Shaping a minibinder against an ESAT-6-like protein

How do you hold on to a long helical surface that is oily in some places and charged in others? That is the problem this ESAT-6-like protein poses. A binder has to cover aliphatic and aromatic side chains while leaving their polar neighbours either a partner or access to water.

Here is the target: MTEFRVDPDKLEELAGELRRRGERLSEGREVLAKAARGVAGKWSGGARDEFVAAHTRWDQDHRTQVEELAGAAAIAEAAAATYREVDRAVAEMFE

And here is our starting design, a 90-residue minibinder: SIKEMIKKLAAKLAKGELTEKEIEEAGKITKDKAIQLAEDLAEVLEEVAEKSDEGEDEKEVPKEASVVIALISILTKAMVKEIIADVLSQ

Folding the sequences together gives this model.
């Protein structure tokens, strides 16, 4: 099979899809955060403090996951730009 | 359904019986359904909080709610892992 070729347009397409999926994760986080705040209002004192602590840990984990998607997208975008730069430089060598 | 899957996995987590294979499979099921997963998780969390409210003193977080919060983190991480794998395999 001869499918080792890199396509910069495909890399940008993948980066776009990763960013769109990250937006959906962020929307889901807001849905969950709203539900968590509503539920926390049913408790007080130590029970509420324990729940808020668990919610804070989960929210931080979620933000890290969204940042992973954004990071992967940025890597794909940078790779696409690099491959285009190399293709252009090679083409100029043969003009 | 995703809500039925959530309830099943929460019961297993509460018993210490949730496996990595089940977590991975949940990630594959949910990779294209991030909003629906979040909505169903929120609904389950609200349901367990309502049950606890009927007999609950105000001193302790209901055990079922704590299990659901832990499951939210587990499933979100599993879903994101499968999203990345799916997109990069294209």
């Amino acid at each position: 099979m001869t499918e080792f070729r890199v396509d910069p347009d495909k890399l940008e397409e993948l980066a776009g899809e990763l960013r769109r999926r990250g937006e959906r994760l962020s929307e889901g986080r807001e849905v969950l955060a709203k539900a968590a705040r509503g539920v926390a209002g049913k408790w007080s004192g130590g029970a509420r403090d324990e729940f808020v602590a668990a919610h804070t840990r989960w929210d931080q984990d979620h933000r890290t996951q969204v940042e992973e998607l954004a990071g992967a997208a940025a890597i794909a975008e940078a790779a696409a730009a690099t491959y285009r730069e190399v293709d252009r430089a090679v083409a100029e060598m043969f003009e | 359904s995703i809500k039925e899957m959530i309830k099943k996995l929460a019961a297993k987590l509460a018993k210490g019986e949730l496996t990595e294979k089940e977590i991975e499979e949940a990630g594959k099921i949910t990779k294209d359904k991030a909003i629906q997963l979040a909505e169903d998780l929120a609904e389950v969390l609200e349901e367990v909080a309502e049950k606890s409210d009927e007999g609950e003193d105000e001193k302790e977080v209901p055990k079922e709610a704590s299990v659901v919060i832990a499951l939210i983190s587990i499933l979100t991480k599993a879903m994101v892992k499968e999203i990345i794998a799916d997109v990069l395999s294209q």

The binder meets the target mainly through its third and fourth helices. Each variant is made from, and compared with, the best design so far, which we will call the working design. All structures and outcomes here are computed predictions, untested by experiment.

We begin with L45E/I83S. Binder L45, in helix 3, rests against target V39 and F51, while I83, in helix 4, lies against target R21. In the model, the pair appears to impair binding severely. No reliable bound arrangement emerges, so we have no new contacts to read. Burying a carboxylate among nonpolar groups is plausibly costly, but we cannot separate that from shortening the isoleucine.

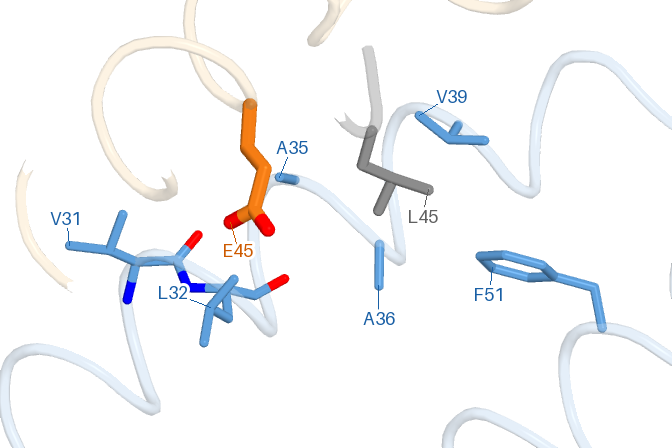
L45E is laid onto the earlier design's pose, with the old side chain gray, the new one orange, and target V31, L32, A35, A36, V39 and F51 blue. Here and below, any dashes link polar atoms that lie close in one sampled model; some don't hold up in repeat predictions, and the text doesn't count them.

One turn along helix 3, binder A49 touches target V39 and W43. The A49F mutation is predicted to leave affinity about the same. The ring keeps both neighbours and also reaches target F51, so an added contact need not bring a gain. We keep the alanine.

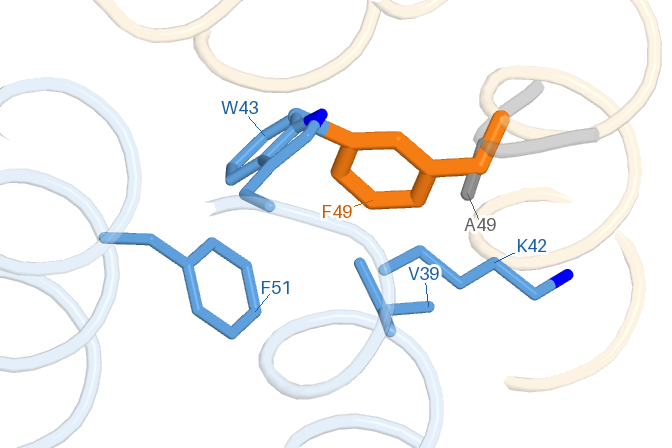
A49F is shown with target V39, K42, W43 and F51.

M79F changes a helix 4 methionine that only grazes target L25. It seems from the prediction that this variant binds less strongly than the working design. The ring settles against L25, and binder A38 and T76 pick up target V31 and Q65, but binder V80 loses L25. The rigid ring may simply displace a useful neighbour.

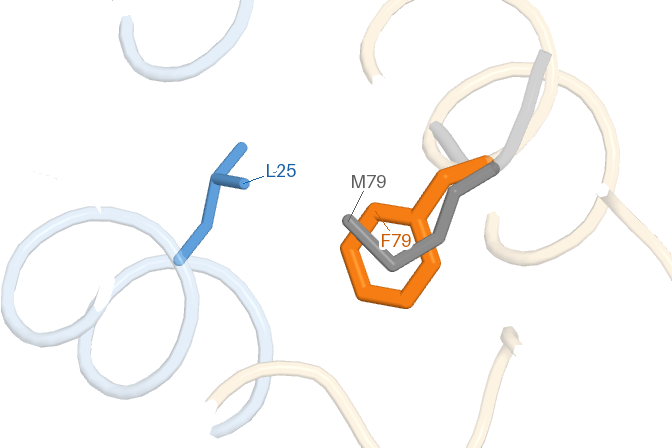
M79F is shown beside target L25.

Now take A42Y/V61W. Binder A42, in helix 3, lightly brushes target V31, L32 and A35, and V61, in helix 4, meets target A47, E50 and F51. The pair is expected to strongly disfavor complex formation. The tyrosine contacts target A35 and the tryptophan adds target W43 and A54, while binder V80 loses target L25. Either ring could be too bulky for the helices to seat properly.

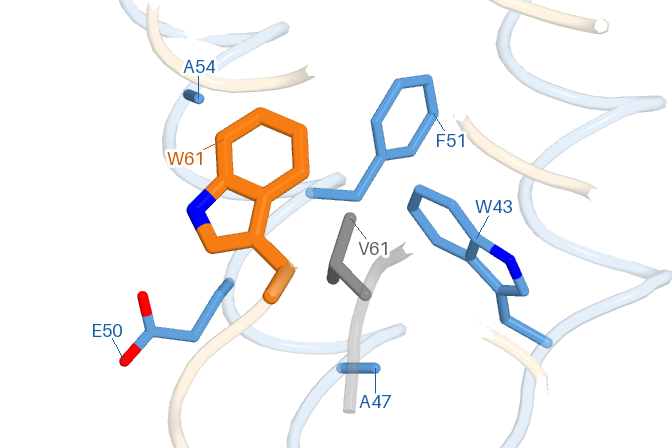
V61W is shown among target W43, A47, E50, F51 and A54.

K77L replaces a helix 4 lysine at the very edge of contact with target Q65. Put simply, it makes the modelled binder stick more tightly, and this becomes the working design. The leucine itself still hardly reaches Q65. Instead, binder T76 trades target H62 for packing and a hydrogen bond with W58, and binder I83 gains target L25, although contacts to target A54 and L69 lapse. The benefit looks indirect, perhaps through how helix 4 sits.

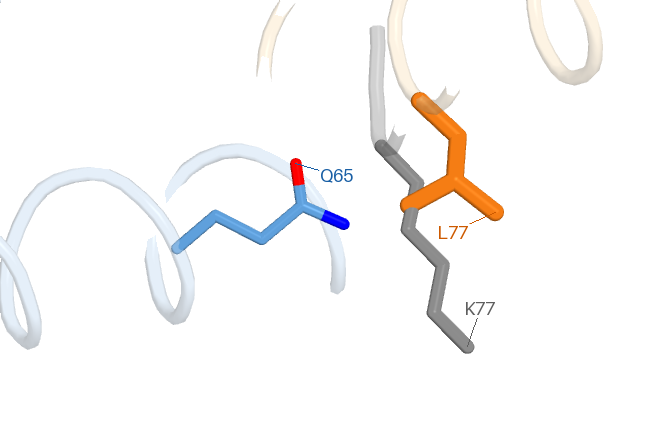
K77L is shown beside target Q65.

Early in helix 4, binder P62 leans on target W43. When we examine P62A, the computed result is a loss of binding relative to the working design. The alanine touches target W43 and A47, and some nearby packing is added, but binder V61 loses A47 and binder T76 lets go of target W58. The change may travel along the helix.

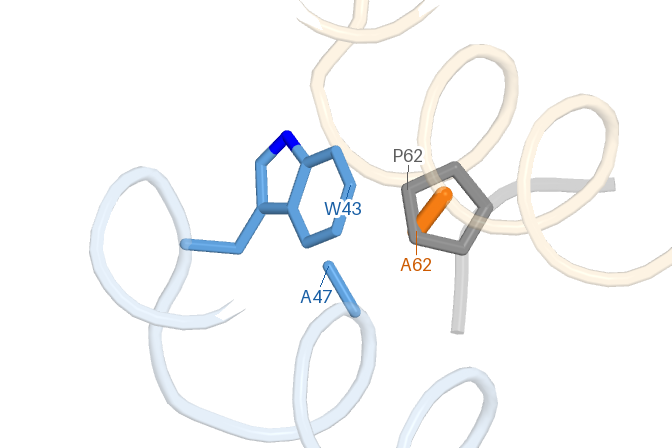
P62A is shown with target W43 and A47, the old binder laid onto the new pose.

D32P alters the loop before helix 3, where binder D32 forms a salt bridge with target R21. It appears to weaken predicted binding greatly. Proline finds no lasting partner on the target. Losing the charge pair is a likely cause, though proline could also distort the loop.

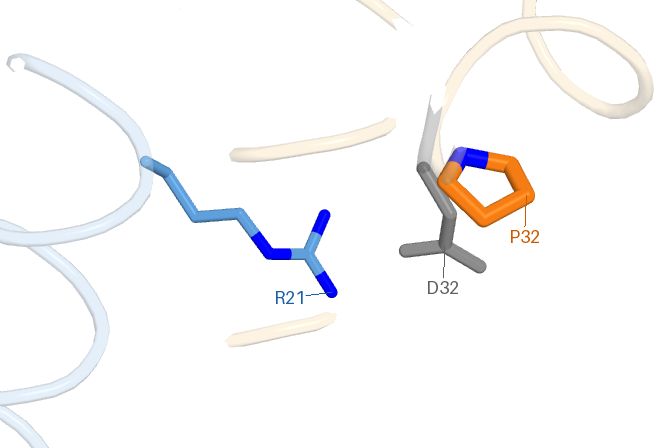
D32P is shown beside target R21.

Back in helix 4, binder I69 sits against target F51. The I69M mutation boosts predicted affinity, and it joins K77L in the working design. Methionine keeps F51 and extends to target A54, H55 and W58. Its flexible, unbranched chain probably follows this aromatic surface where the shorter, branched isoleucine cannot.

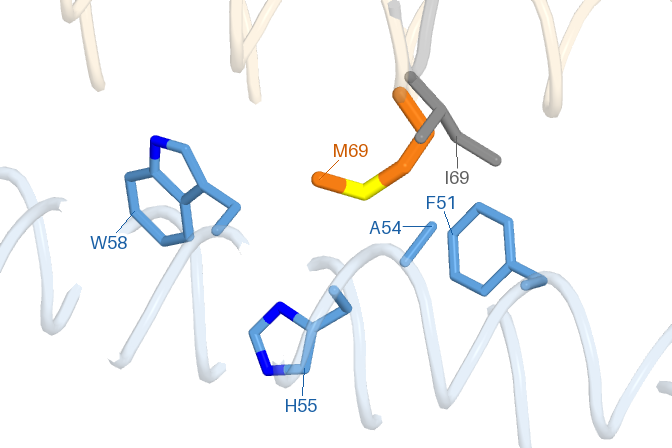
I69M is shown with target F51, A54, H55 and W58.

On this background comes P62A again, with the proline still against target W43. The modelled variant seems to bind less strongly than the working design. Alanine adds target A47, and neighbouring binder residues gain contacts to target K42 and W43. However, backbone hydrogen bonds from binder K59 to target S44 and binder E60 to target W43 disappear, which may outweigh those additions.

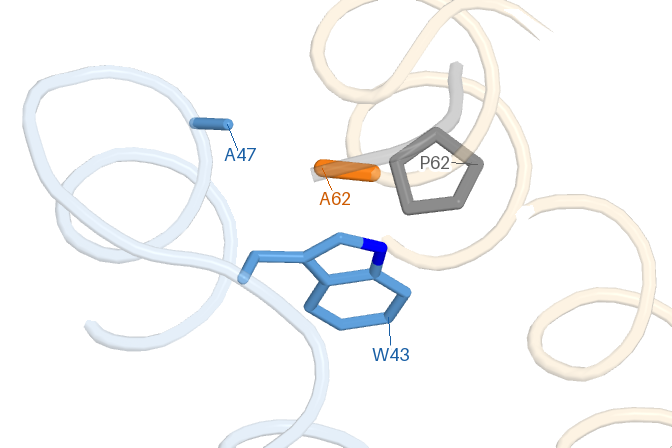
P62A is drawn near target W43 and A47, with the old binder superimposed on the new pose.

I35Y/V87R involves both helices. Binder I35 lies along target R24 and E27, and binder V87 against target L14 and L18. Together the mutations are predicted to disfavor complex formation heavily. The tyrosine meets target E27 and V31, while the arginine gives up L18 and forms a salt bridge with target E17. The backbone bonds to target W43 and S44 also go. A charge pair may be a poor exchange for leucine packing, but either mutation could be responsible.

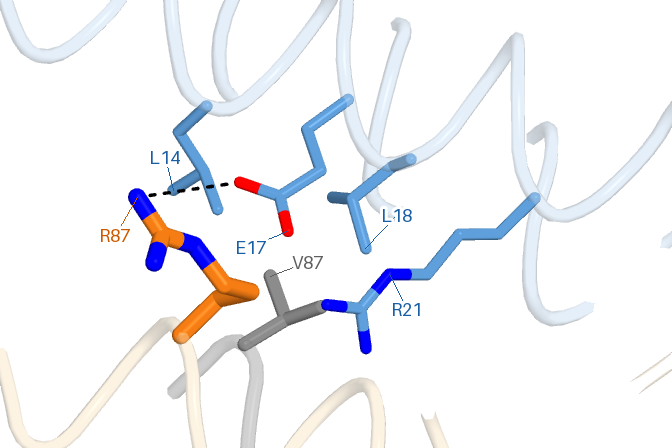
V87R is shown with target L14, E17, L18 and R21.

Next is P62A/I72A, both in helix 4, where the proline touches target W43 and the isoleucine touches target L32 and W58. In plain terms, this binder is expected to stick more tightly, and both mutations enter the working design. Binder A62 contacts target W43 and A47, A72 retains only W58, and binder A42 now meets target L32 as binder A38 leaves it. Since P62A alone loses on this same background, I72A makes the difference, at least alongside A62. A smaller residue may let the helices settle closer.

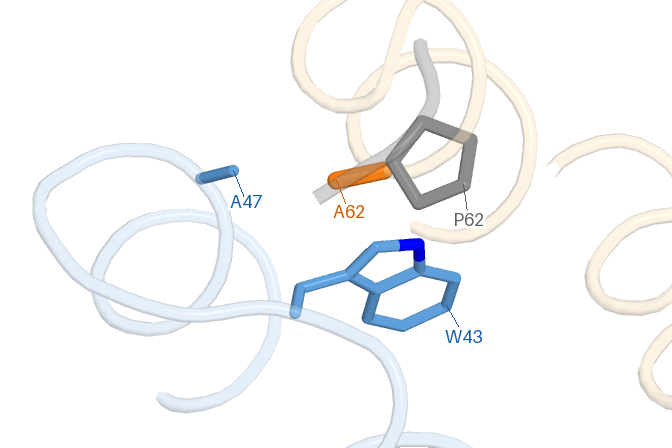
The P62A part of P62A/I72A is shown with target W43 and A47, the old binder laid onto the new pose.

In L45Y/E58Y, the helix 3 leucine starts out nestled among target A35, A36, V39 and F51, and the helix 4 glutamate lies against target W43 and A47. Here the computed result for binding is a large loss. Binder Y45 keeps the same neighbours, Y58 loses A47, and binder A49 and M69 lose target K42 and A36. Crowding at position 45 is plausible, though the pair does not isolate it.

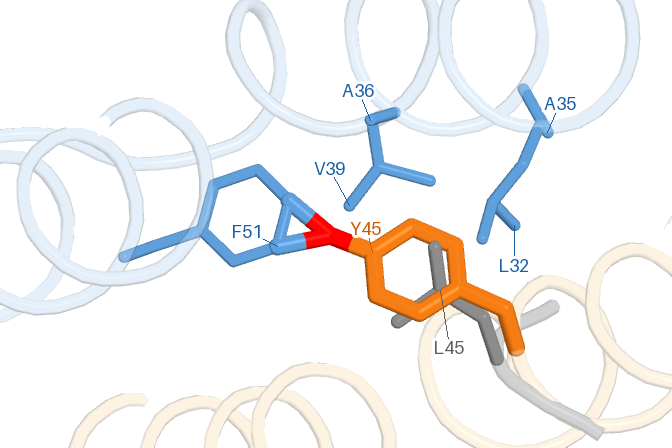
L45Y is shown among target L32, A35, A36, V39 and F51.

I35S shortens a helix 3 residue that now contacts just target E27. It appears to have essentially no effect on modelled binding, and is not kept. Serine makes no consistent contact, binder A34 loses target R24 and L25, and the salt bridge from binder D86 to target R21 goes. These contacts may contribute little.

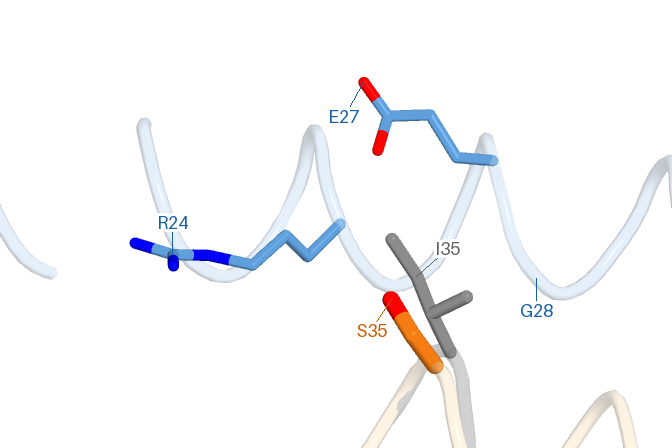
I35S is shown with target R24, E27 and G28.

A turn further on, binder E39 scarcely reaches target V31. The E39D mutation spares predicted affinity, and the working design stands. Aspartate is just as marginal a neighbour of V31, presumably leaving the same charge in water.

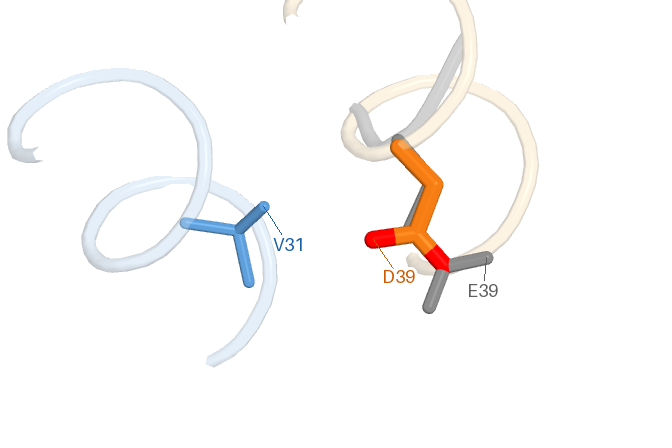
E39D is shown beside target V31.

I35L moves the branch point of the binder side chain resting on target E27. It seems that this variant binds about as strongly as the working design in the model. Leucine preserves the contact. Taken with serine, this suggests a tolerant position, and isoleucine stays.

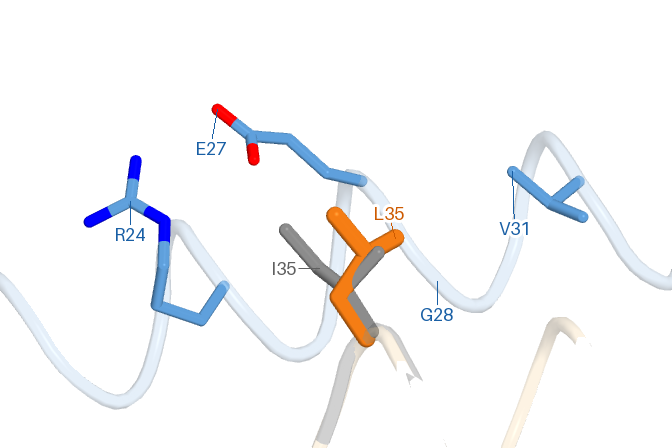
I35L is shown with target R24, E27, G28 and V31.

A65P falls within helix 4, where the alanine faces target W43 and F51. By prediction, it likely disfavors complex formation. Proline keeps both contacts, but binder A49 and D53 lose target K42, and the hydrogen bond to W43 passes from binder S52 to D53. Lacking an amide hydrogen, proline probably strains the helix.

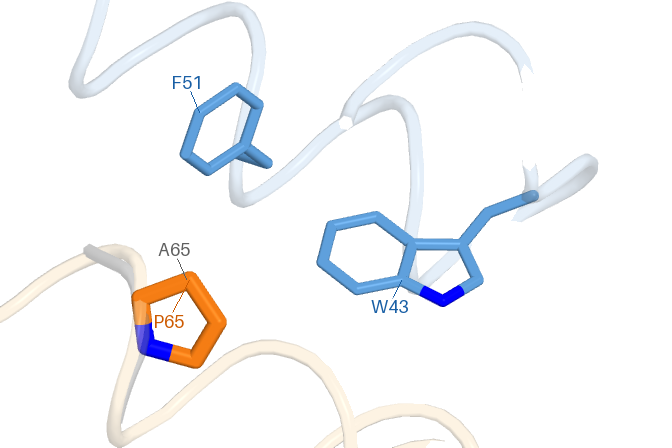
A65P is shown with target W43 and F51.

A72F puts a ring where the binder's alanine touches target W58. Put simply, the binder is predicted to stick less tightly. Phenylalanine reaches target L32, W58 and H62, yet binder L41 and A42 lose L32, and binder E46 loses target A35. Bulk here may prop helix 3 away from the target, which would also fit alanine's advantage over isoleucine.

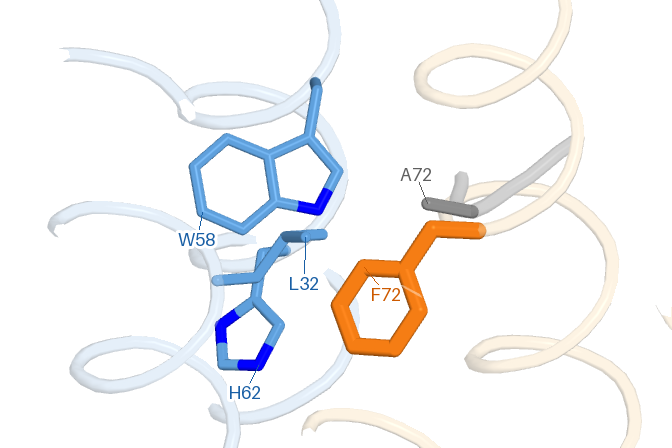
A72F is shown with target L32, W58 and H62.

Q90S changes the binder's C-terminal residue, which skims target K10 and L14. Computed binding comes out level with the working design, so glutamine stays. Serine makes equally faint contact, as we might expect of a loose chain end.

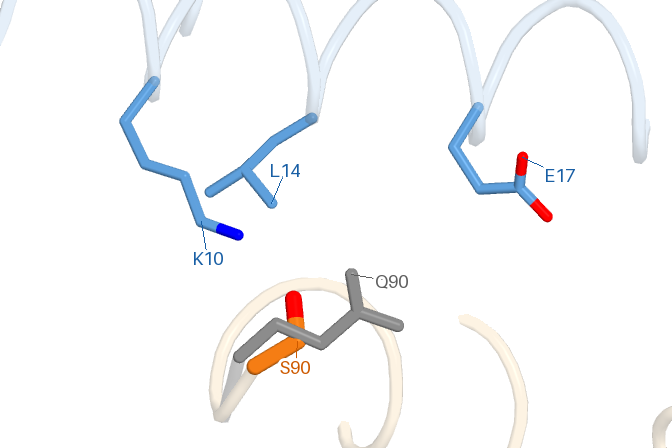
Q90S is shown with target K10, L14 and E17.

K59E reverses a charge early in helix 4, where the lysine only just meets target A47. It appears to leave predicted binding about unchanged, and is not carried forward. Glutamate lies against A47 and hydrogen bonds to its backbone, but also approaches the negative target E50, while binder M69 loses target A36. Gains and costs may cancel.

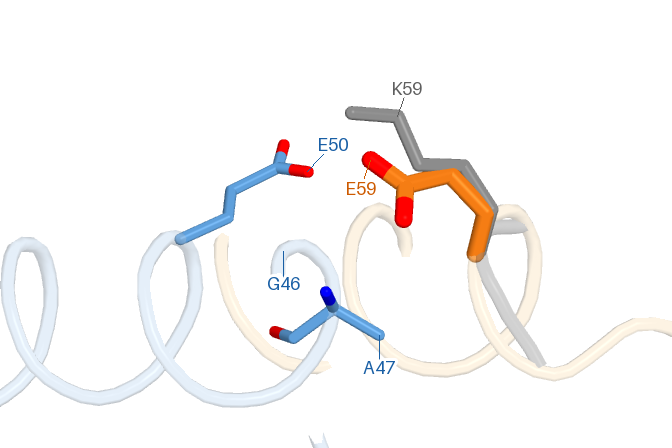
K59E is shown with target G46, A47 and E50.

The best design overall therefore carries P62A/I69M/I72A/K77L. It ranks far above the start in predicted binding, and its interface is modelled with confidence.

Its sequence is: SIKEMIKKLAAKLAKGELTEKEIEEAGKITKDKAIQLAEDLAEVLEEVAEKSDEGEDEKEVAKEASVVMALASILTLAMVKEIIADVLSQ

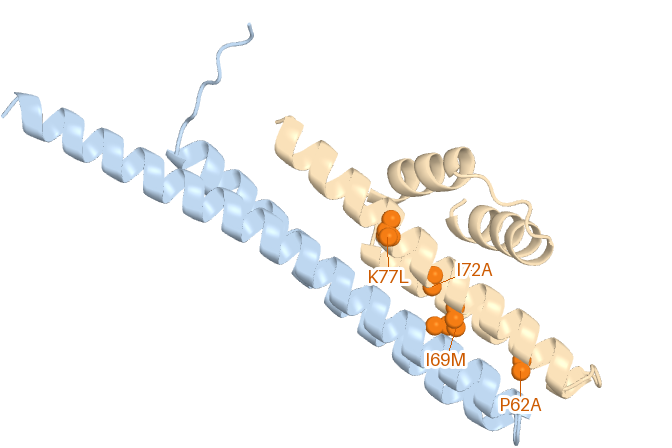
The whole final complex shows the target in pale blue and the binder in pale orange, with side chains that differ from the start as orange spheres.

So what does this target want? The predictions favor a nonpolar face of modestly sized side chains. At its centre, flexible binder M69 spreads over target F51, A54, H55 and W58, and binder L45 covers target A35, A36, V39 and F51. Alanines at binder positions 65 and 72 suit the target's aromatic rings, while alanine at 62 is favored only in company with A72. Leucine is preferred to lysine at binder position 77, and binder V80, I84 and V87 continue the packing onto the target's leucines. Among polar contacts, the predictions favor keeping binder D32 paired with target R21.

Binder positions 35, 39, 49, 59 and 90 tolerate the single mutations tried. The predictions argue against proline at 32 or 65 and phenylalanine at 72 or 79. Less certainly, since these come from paired mutations, they also discourage charge at 45 or 87, serine at 83, and large rings at 35, 42, 45, 58 or 61. A side chain that touches more of this target can still cost its neighbours their contacts, so judge it by how both helices fit.